Designing a minibinder for a methionine-tRNA ligase

How can a small protein cover a surface where oily side chains, exposed backbone and charges of both signs lie together? Burying the oily groups pays, but polar groups stripped of water need new partners. That is the problem facing a 70-residue minibinder at this site on methionine-tRNA ligase from Nitrososphaerota.

Target sequence: MSGSHYISCWWCGVVEIEFSEFQRLDIRVGKVVSAERVPGATKLLKFTVDFGEFRRQSVAGLGHIYDPEHFIGKQYVFVVNLKPRKIRGVVSECMILAAVPSEEEVVPIKPEKDVPVGSKVL

Starting binder: PPPPSPEERLRRFIDFMKDILDPPQFRRFLRKVRRRGPEEVARYHYAEQMVNGAVAFLDDDDDDDEEEEE

Modelled complex:
């Protein structure tokens, strides 16, 4: 049996991965319960995100586009199993997913309608 | 508008990192940019919400970190 060979190239635009690679991501809907600016970094927002069974902090460079109040009480899509990173003394434990229509425009992704907090995204 | 060049994407990433890093961290970031070259560094310039990835670039695979360890 001859397997298909796919070559990643700039004009193709797609690099294939195995389904098992995709399944390594833990993606969930979280609800932002608080949001605030990070002192010393005007572009950084810190979220406290509720996933039902646990809460996580998230730090994102959205403060020059959105006020913190914009996010509070709303549901967004997060990756929750990235290695935590520390910036400006704050630990970021999950990462909000967003559409990037241009390199200067960042639009966070929401579920189509509200779902139970912590719902798995597949 | 035309897609930004790799040089323009790198400049935007540097500007973002200048805002979010304190000065010692930003100097370390600039040294890493010079060592790696602009095209390689541009792979980490996706979007400003990706703070975990931006910080990972600074923290991972930096031979110069051995000279600045605490």
């Amino acid at each position: 049996m001859s397997g298909s060979h796919y070559i990643s190239c700039w004009w193709c635009g797609v690099v294939e991965i195995e389904f098992s690679e995709f399944q390594r991501l833990d993606i969930r809907v979280g609800k932002v319960v608080s949001a605030e600016r990070v002192p010393g970094a005007t572009k950084l927002l810190k979220f406290t995100v509720d996933f039902g069974e646990f809460r996580r902090q998230s730090v994102a460079g959205l403060g020059h586009i959105y006020d913190p109040e914009h996010f509070i009480g709303k549901q967004y899509v997060f990756v929750v199993n990235l290695k935590p990173r520390k910036i400006r003394g704050v630990v970021s434990e999950c990462m909000i997913l967003a559409a990037v229509p241009s390199e200067e425009e960042v639009v966070p992704i929401k579920p189509e309608k509200d779902v139970p907090v912590g719902s798995k995204v597949l | 508008p035309p897609p930004p060049s790799p040089e323009e994407r790198l400049r935007r990433f540097i500007d973002f990192m200048k805002d979010i890093l304190d000065p010692p961290q930003f100097r370390r970031f600039l040294r890493k940019v010079r060592r790696r070259g602009p095209e390689e560094v541009a792979r980490y310039h996706y979007a400003e919400q990706m703070v975990n990835g931006a910080v990972a670039f600074l923290d991972d695979d930096d031979d110069d970190d051995e000279e600045e360890e605490e």

Nothing here is measured; all structures and outcomes are computed predictions. Each round makes changes to the template, meaning the best binder so far. Residues belong to the binder unless marked as the target's.

Round 1. Problem: D19 in helix 1 hydrogen-bonds to target T42, K43 and R88, while V51 in helix 4 rests on target V59 and A60. Is D19I+V51Y a poorer binder than the template? Solution: Yes, it is predicted to be far poorer, with no reliable placement. Lost hydrogen bonds or crowding by tyrosine could be responsible.

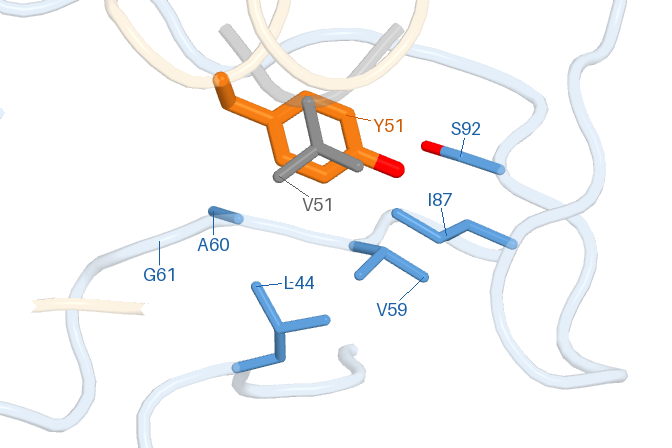
V51Y is shown near target V59, A60 and I87, with the old side chain gray, the new one orange and target residues blue. These views use one predicted model apiece and draw its polar contacts as dashes; the text counts only contacts that most of the models share.

Round 2. Problem: Loop residue L21 hydrogen-bonds through its backbone to target R88. Does L21I enhance binding? Solution: No, it reduces predicted binding and leaves the docking uncertain. Branching closer to the backbone may disturb the loop's shape.

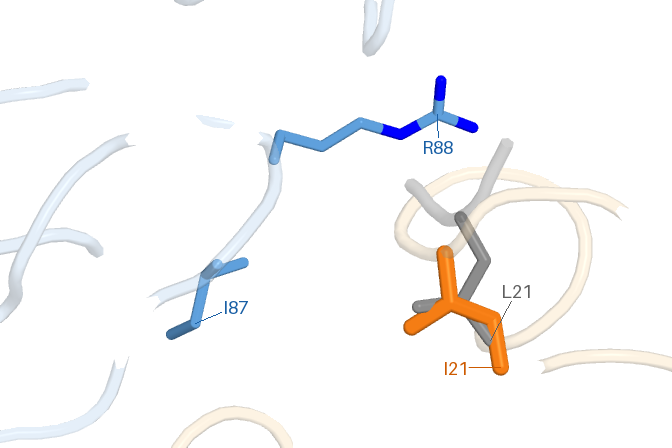
L21I is shown beside target I87 and R88.

Round 3. Problem: R12 in helix 1 forms a salt bridge with target E104, and L21 bonds to target R88. Is R12E+L21D affinity-enhancing, affinity-reducing or neutral? Solution: Strongly affinity-reducing in the prediction, which finds no convincing complex. Placing an acid opposite an acid probably hurts, though the loop change may contribute.

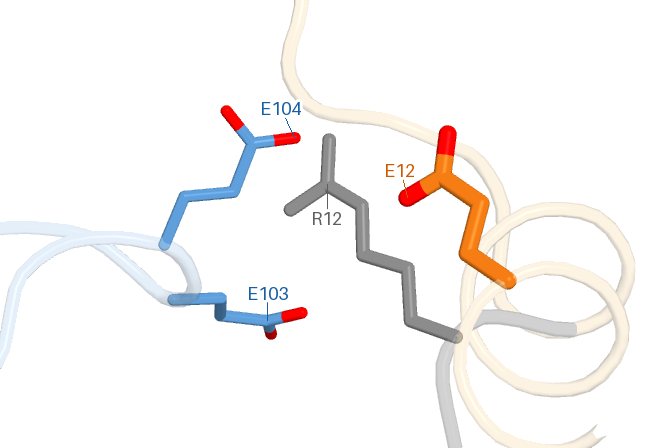
R12E is overlaid on the earlier design's pose, near target E103 and E104.

Round 4. Problem: R43 in helix 3 has no lasting contact, while loop residue Q49 lies against target L62, I96, A98 and V106. Is binding preserved, improved or reduced following R43E+Q49Y? Solution: Predicted binding improves, and this becomes the template. Y49 keeps those neighbours, adds target V100 and hydrogen-bonds to the backbone of target G61 and A98. A ring with a polar tip plausibly suits this oily pocket, although E43, still without a partner, could help through its charge.

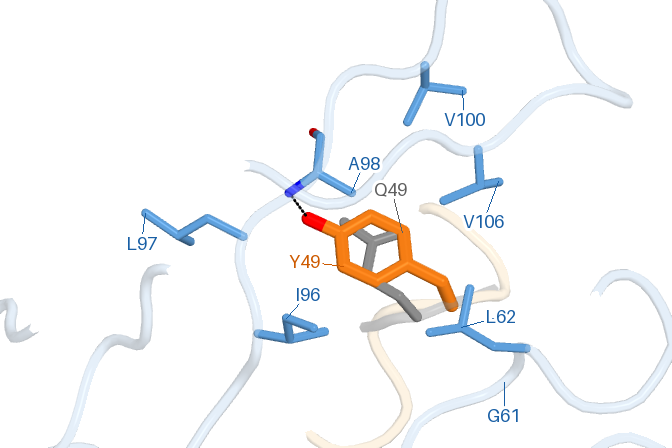
Q49Y is shown among target L62, I96, A98 and V106.

Round 5. Problem: R12 now pairs with target E103 and E104, while F57 in helix 4 has no regular partner. What happens to binding in R12W+F57N? Solution: It is predicted to go down. W12 touches target E103, but the arginine's salt bridges vanish and the binder shifts, suggesting that positive charge matters here.

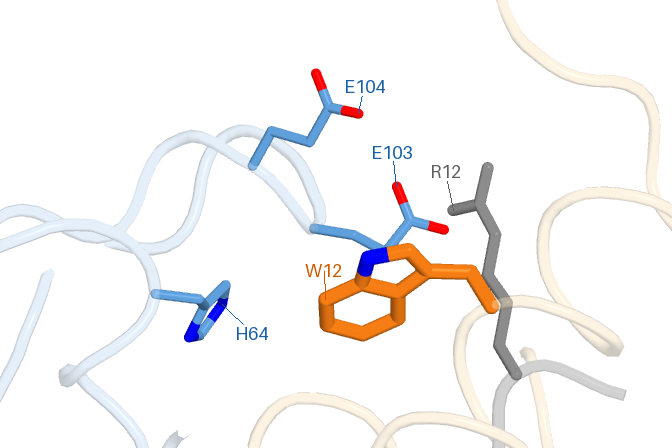
R12W is shown with target H64, E103 and E104.

Round 6. Problem: In helix 1, F16 touches target K43, and I20 meets target L44 and R88; E43 and F57 lack stable contacts. Is F16E+I20F+E43T+F57L a poorer binder? Solution: Yes, a much poorer one as modelled, with no trustworthy arrangement. Adding charge and bulk to this nonpolar helix face may spoil its fit.

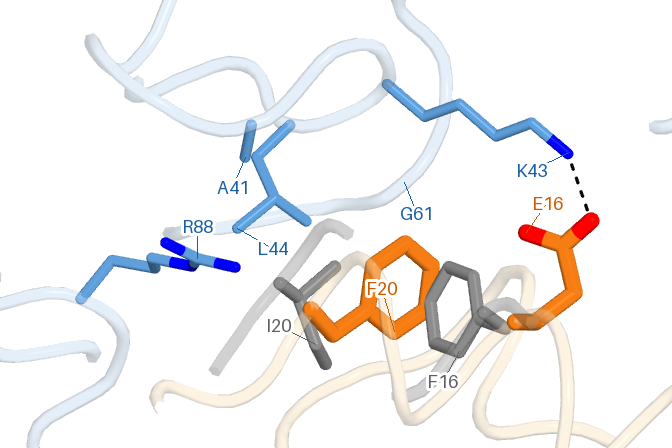
I20F and F16E are shown near target K43, L44 and R88.

Round 7. Problem: I20 touches target L44 and R88, N52 in helix 4 hydrogen-bonds to target S92, and Y46 and A54 have no consistent partners. Does I20V+Y46R+N52E+A54I enhance binding? Solution: Yes, it enhances predicted binding, and all four changes enter the template. E52 keeps a bond to target S92 and lies along target L82, R85 and M95, where the arginine may welcome an acid. V20 meets target K43, L44 and I87, while R46 and I54 only graze the surface. No single change can claim the credit.

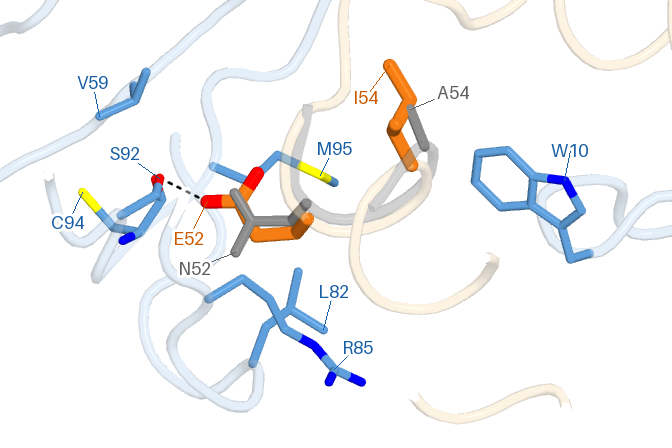
N52E and A54I are shown with target W10, R85, S92 and M95.

Round 8. Problem: F16 touches target K43, G61 and H64; L21 meets target I87 and R88; Y44 in helix 3 lies on target W10 and W11; and Y49 fills its pocket. How does F16M+L21F+Y44I+Y49E classify for affinity? Solution: As sharply reducing computed affinity, with no dependable docking. Burying a charge at position 49 is one plausible cause among several.

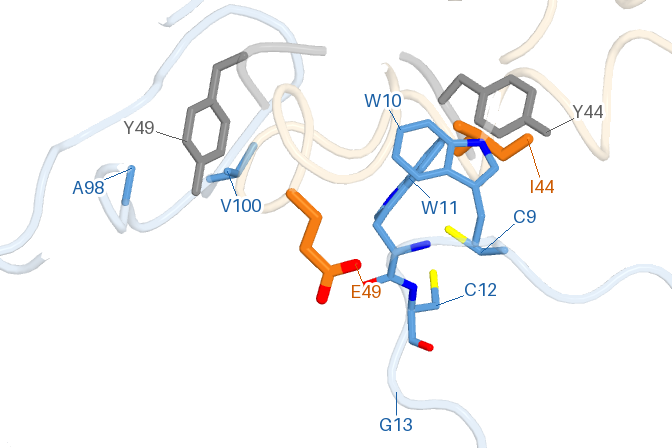
Y49E and Y44I are overlaid on the earlier design's pose, near target W10, W11, A98 and V100.

Round 9. Problem: H45 in helix 3 leans on target E103. Is binding preserved, improved or reduced following H45A? Solution: Improved in the prediction, making this the template. A45 still touches target E103, and R46 gains a hydrogen bond to the backbone of target P101, while Y44 leaves the target's tryptophans. The smaller side chain may let the helix settle more favorably.

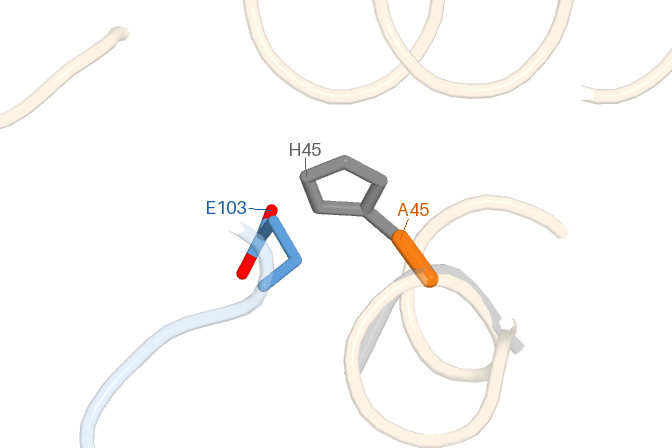
H45A is shown beside target E103.

Round 10. Problem: A45 sits against target E103. What happens to binding in A45Y? Solution: It is expected to go down. Tyrosine touches the same residue, and Y44 regains target W10. Since histidine also trails alanine, a ring here probably hinders the fit.

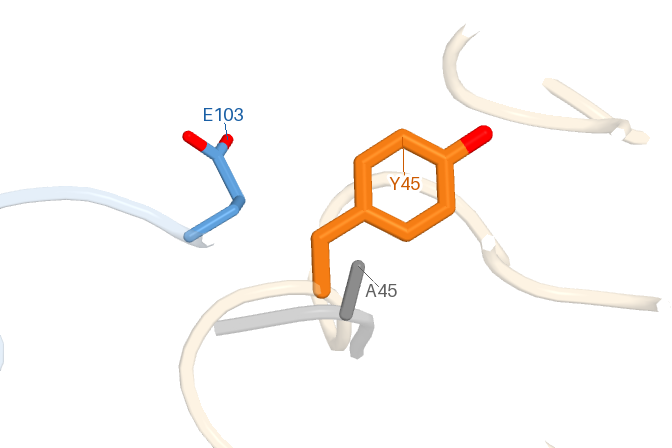
A45Y is shown beside target E103.

Round 11. Problem: E40 in helix 3 has no persistent contact, Y44 now meets target Y6 and I7, A45 touches target E103, and Y49 bonds to the backbone of target G61, I96 and A98. Is E40Q+Y44S+A45K+Y49W a poorer binder? Solution: Yes, far poorer by prediction. S44 and K45 disengage, and W49 stays in the pocket without the bonds to target I96 and A98. These losses may add up.

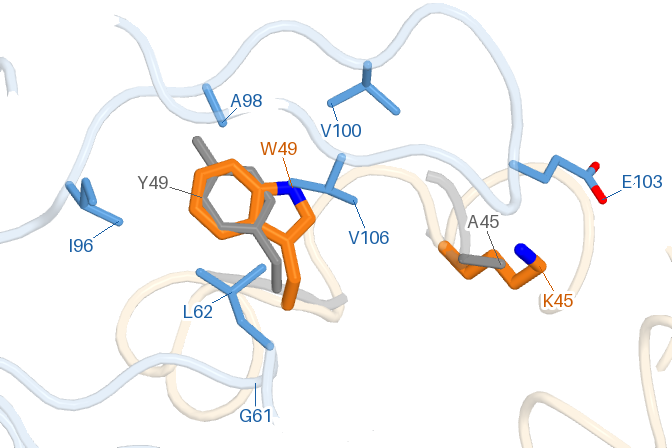
Y49W and A45K are shown with target I96, A98 and E103.

Round 12. Problem: Y44 rests on target Y6 and I7, hydrogen-bonding to the former's backbone. Does Y44F enhance binding? Solution: No, predicted binding is about the same, and the template stays. F44 lies against target S8 and W10 instead, so new packing may offset the lost bond.

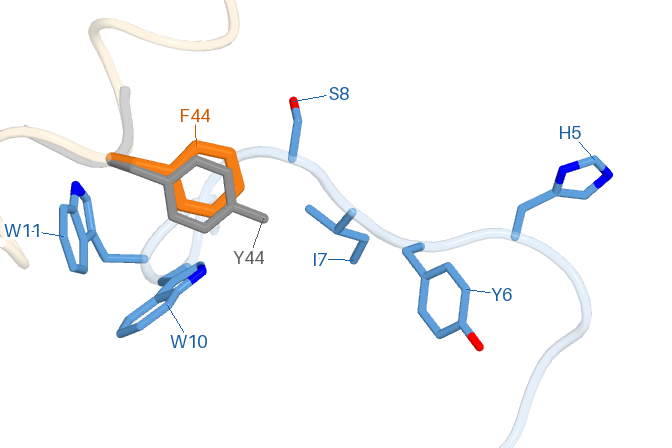
Y44F is shown near target Y6, I7, S8 and W10.

Round 13. Problem: E52 spans target L82, R85 and M95 and bonds to target S92. Is E52D affinity-enhancing, affinity-reducing or neutral? Solution: Strongly affinity-reducing, as computed. D52 keeps target S92 and M95 but loses the other two, and R46 loses its bonds to the target backbone. With the charge unchanged, reach appears important.

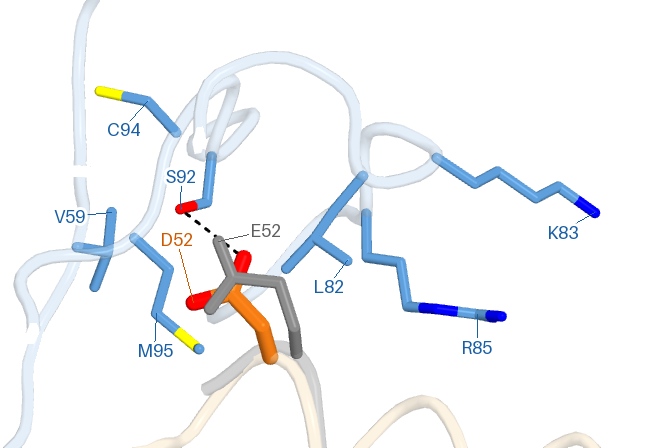
E52D is shown among target L82, R85, S92 and M95.

Round 14. Problem: R12 pairs with target E104, and V51 nestles against target V59, A60 and I87. Is binding preserved, improved or reduced following R12Y+V51F? Solution: Predicted binding is greatly reduced. Y12 merely brushes target E104. F51 reaches further, to neighbours including target L44 and K86, but D19 loses a bond to target T42. The missing salt bridge, a wedging ring or both may be at fault.

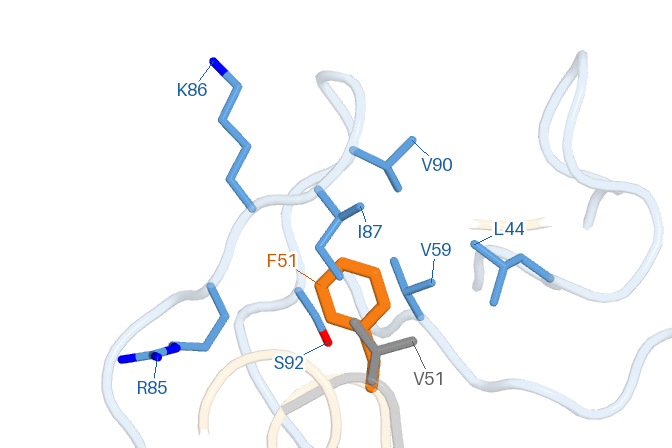
V51F is shown among target L44, V59, K86 and I87.

Round 15. Problem: V20 touches target K43 and L44, Y44 meets target Y6 and I7, Y49 occupies its pocket, and loop residue D62 has no fixed partner. What happens to binding in V20I+Y44L+Y49W+D62H? Solution: It is predicted to stay roughly put, and the template is kept. I20 adds target I87, the binder's L44 disengages, and W49 fills the pocket without bonding to target I96 or A98. Tryptophan thus seems tolerable, at least in this company.

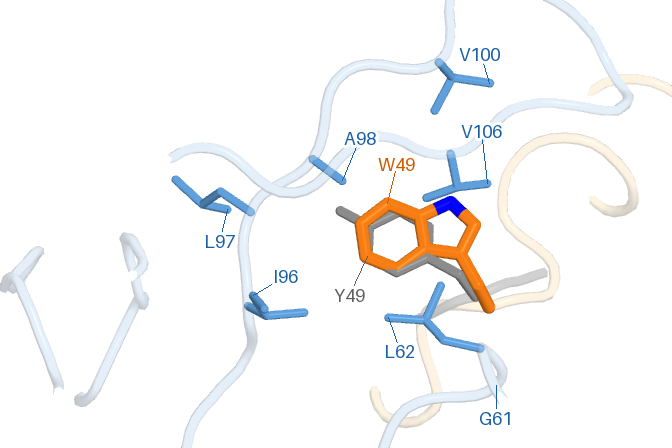
Y49W is shown among target L62, I96, A98 and V106.

Round 16. Problem: E52 lies along target R85 and hydrogen-bonds to target S92. Is E52I a poorer binder? Solution: Yes, much poorer in the model. Isoleucine keeps the same neighbours but lacks the charge and hydrogen bond, and R46 again loses its backbone partners. Packing alone seems insufficient here.

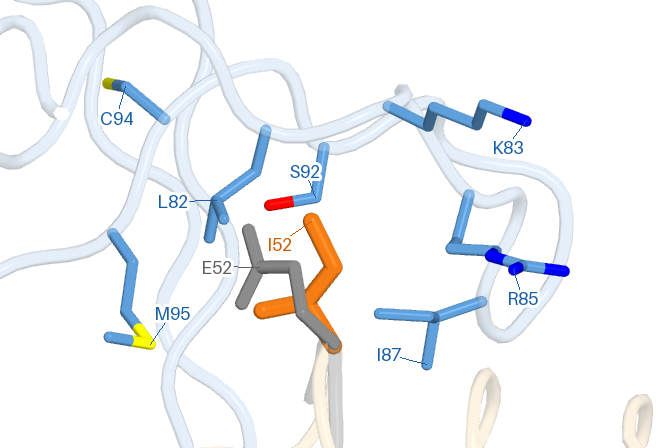
E52I is shown with target L82, R85, S92 and M95.

Round 17. Problem: D19 bonds to target T42, K43 and R88, and R46 to the backbone of target V100 and P101; Y49 sits in its pocket and E40 is unengaged. Does D19Q+E40N+R46Y+Y49V enhance binding? Solution: No, predicted binding falls steeply, and no credible complex emerges. Disturbing three attachment points together is probably too much.

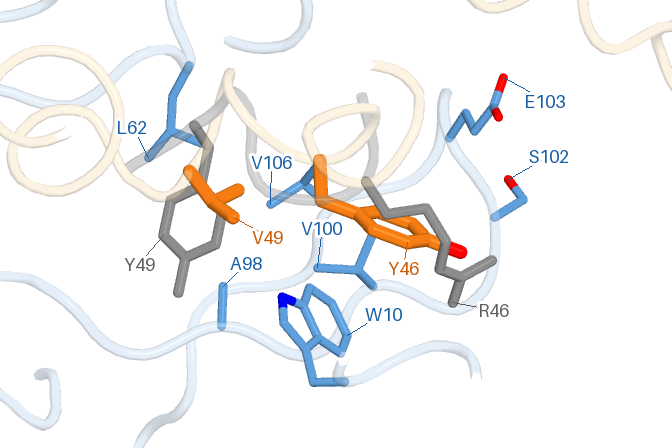
Y49V and R46Y are shown near target L62, A98, V100 and S102.

Round 18. Problem: D19, R46 and E52 hydrogen-bond around target T42, P101 and S92 respectively, while E40 has no firm contact. How does D19Y+E40Q+R46Y+E52N classify for affinity? Solution: As heavily reducing predicted affinity, with the placement unresolved. Losing three charged interface side chains may explain it, but their shares cannot be separated.

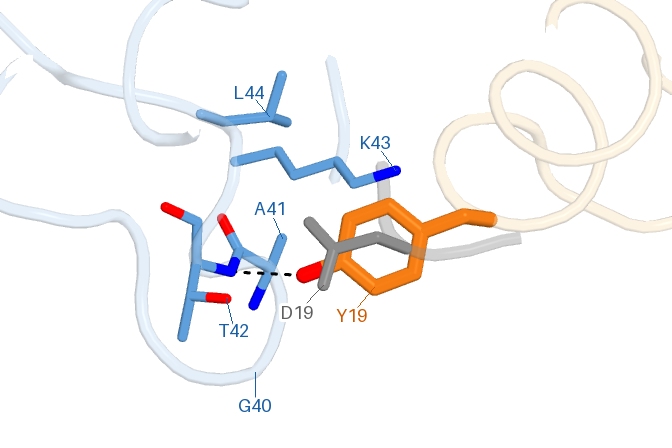
D19Y is shown beside target A41, T42 and K43.

Round 19. Problem: R36 in helix 2 skims target H5, and E52 contacts target L82, R85, S92 and M95. Is binding preserved, improved or reduced following R36V+E52R? Solution: Greatly reduced, the model predicts. V36 loses touch, while R52 keeps its neighbours and adds bonds to the backbone of target K83 and S92. However, V51 leaves target V59 and A60. Crowding or repulsion from target R85 may outweigh the new bonds, though R36V could contribute.

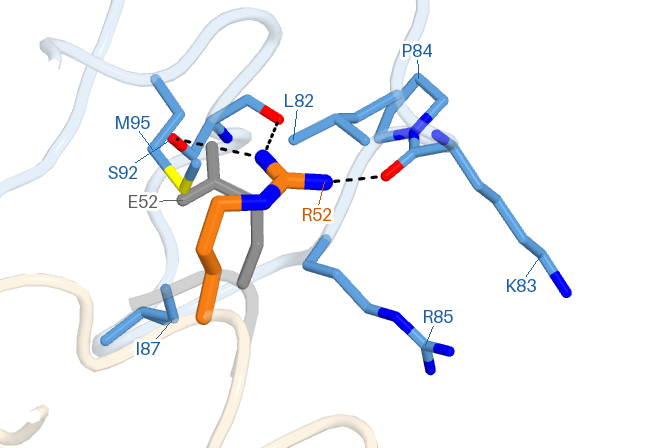
E52R is shown with target K83, R85 and S92.

The best design is the template from round 9, carrying I20V+R43E+H45A+Y46R+Q49Y+N52E+A54I. It is predicted to bind far better than the start, with a confidently modelled interface.

Final binder: PPPPSPEERLRRFIDFMKDVLDPPQFRRFLRKVRRRGPEEVAEYARAEYMVEGIVAFLDDDDDDDEEEEE

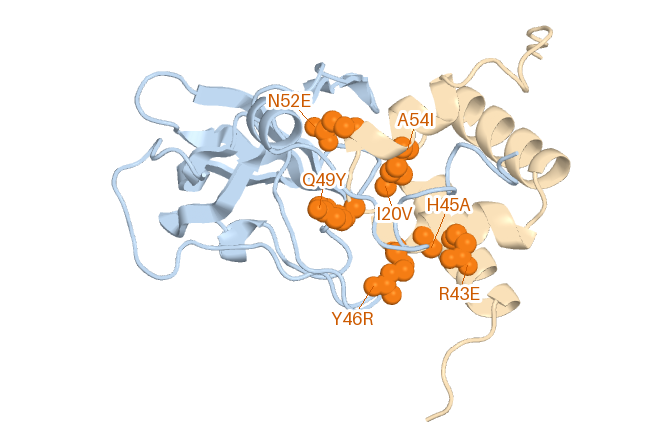
The whole final complex is shown with the target pale blue, the binder pale orange and side chains that differ from the start as orange spheres.

What does this target want from a binder? The predictions favor an aromatic residue at position 49, in the pocket lined by target L62, I96, A98, V100 and V106, where tyrosine also bonds to the backbone. Single changes give the clearest preferences: glutamate at 52 for reach and polarity near target R85 and S92, alanine over a ring at 45, and leucine over isoleucine at 21.

Combined changes suggest, less firmly, keeping R12 opposite target E104, D19 at the loop around target T42, and R46 along the backbone of target V100 and P101. Nonpolar packing comes from F16 and compact aliphatic side chains at 20 and 51, while position 44 can spare its hydroxyl. The predictions disfavor like charges facing each other, an acid in the oily pocket and large rings replacing small side chains at 20, 45 or 51, even when the larger residue touches more of the target.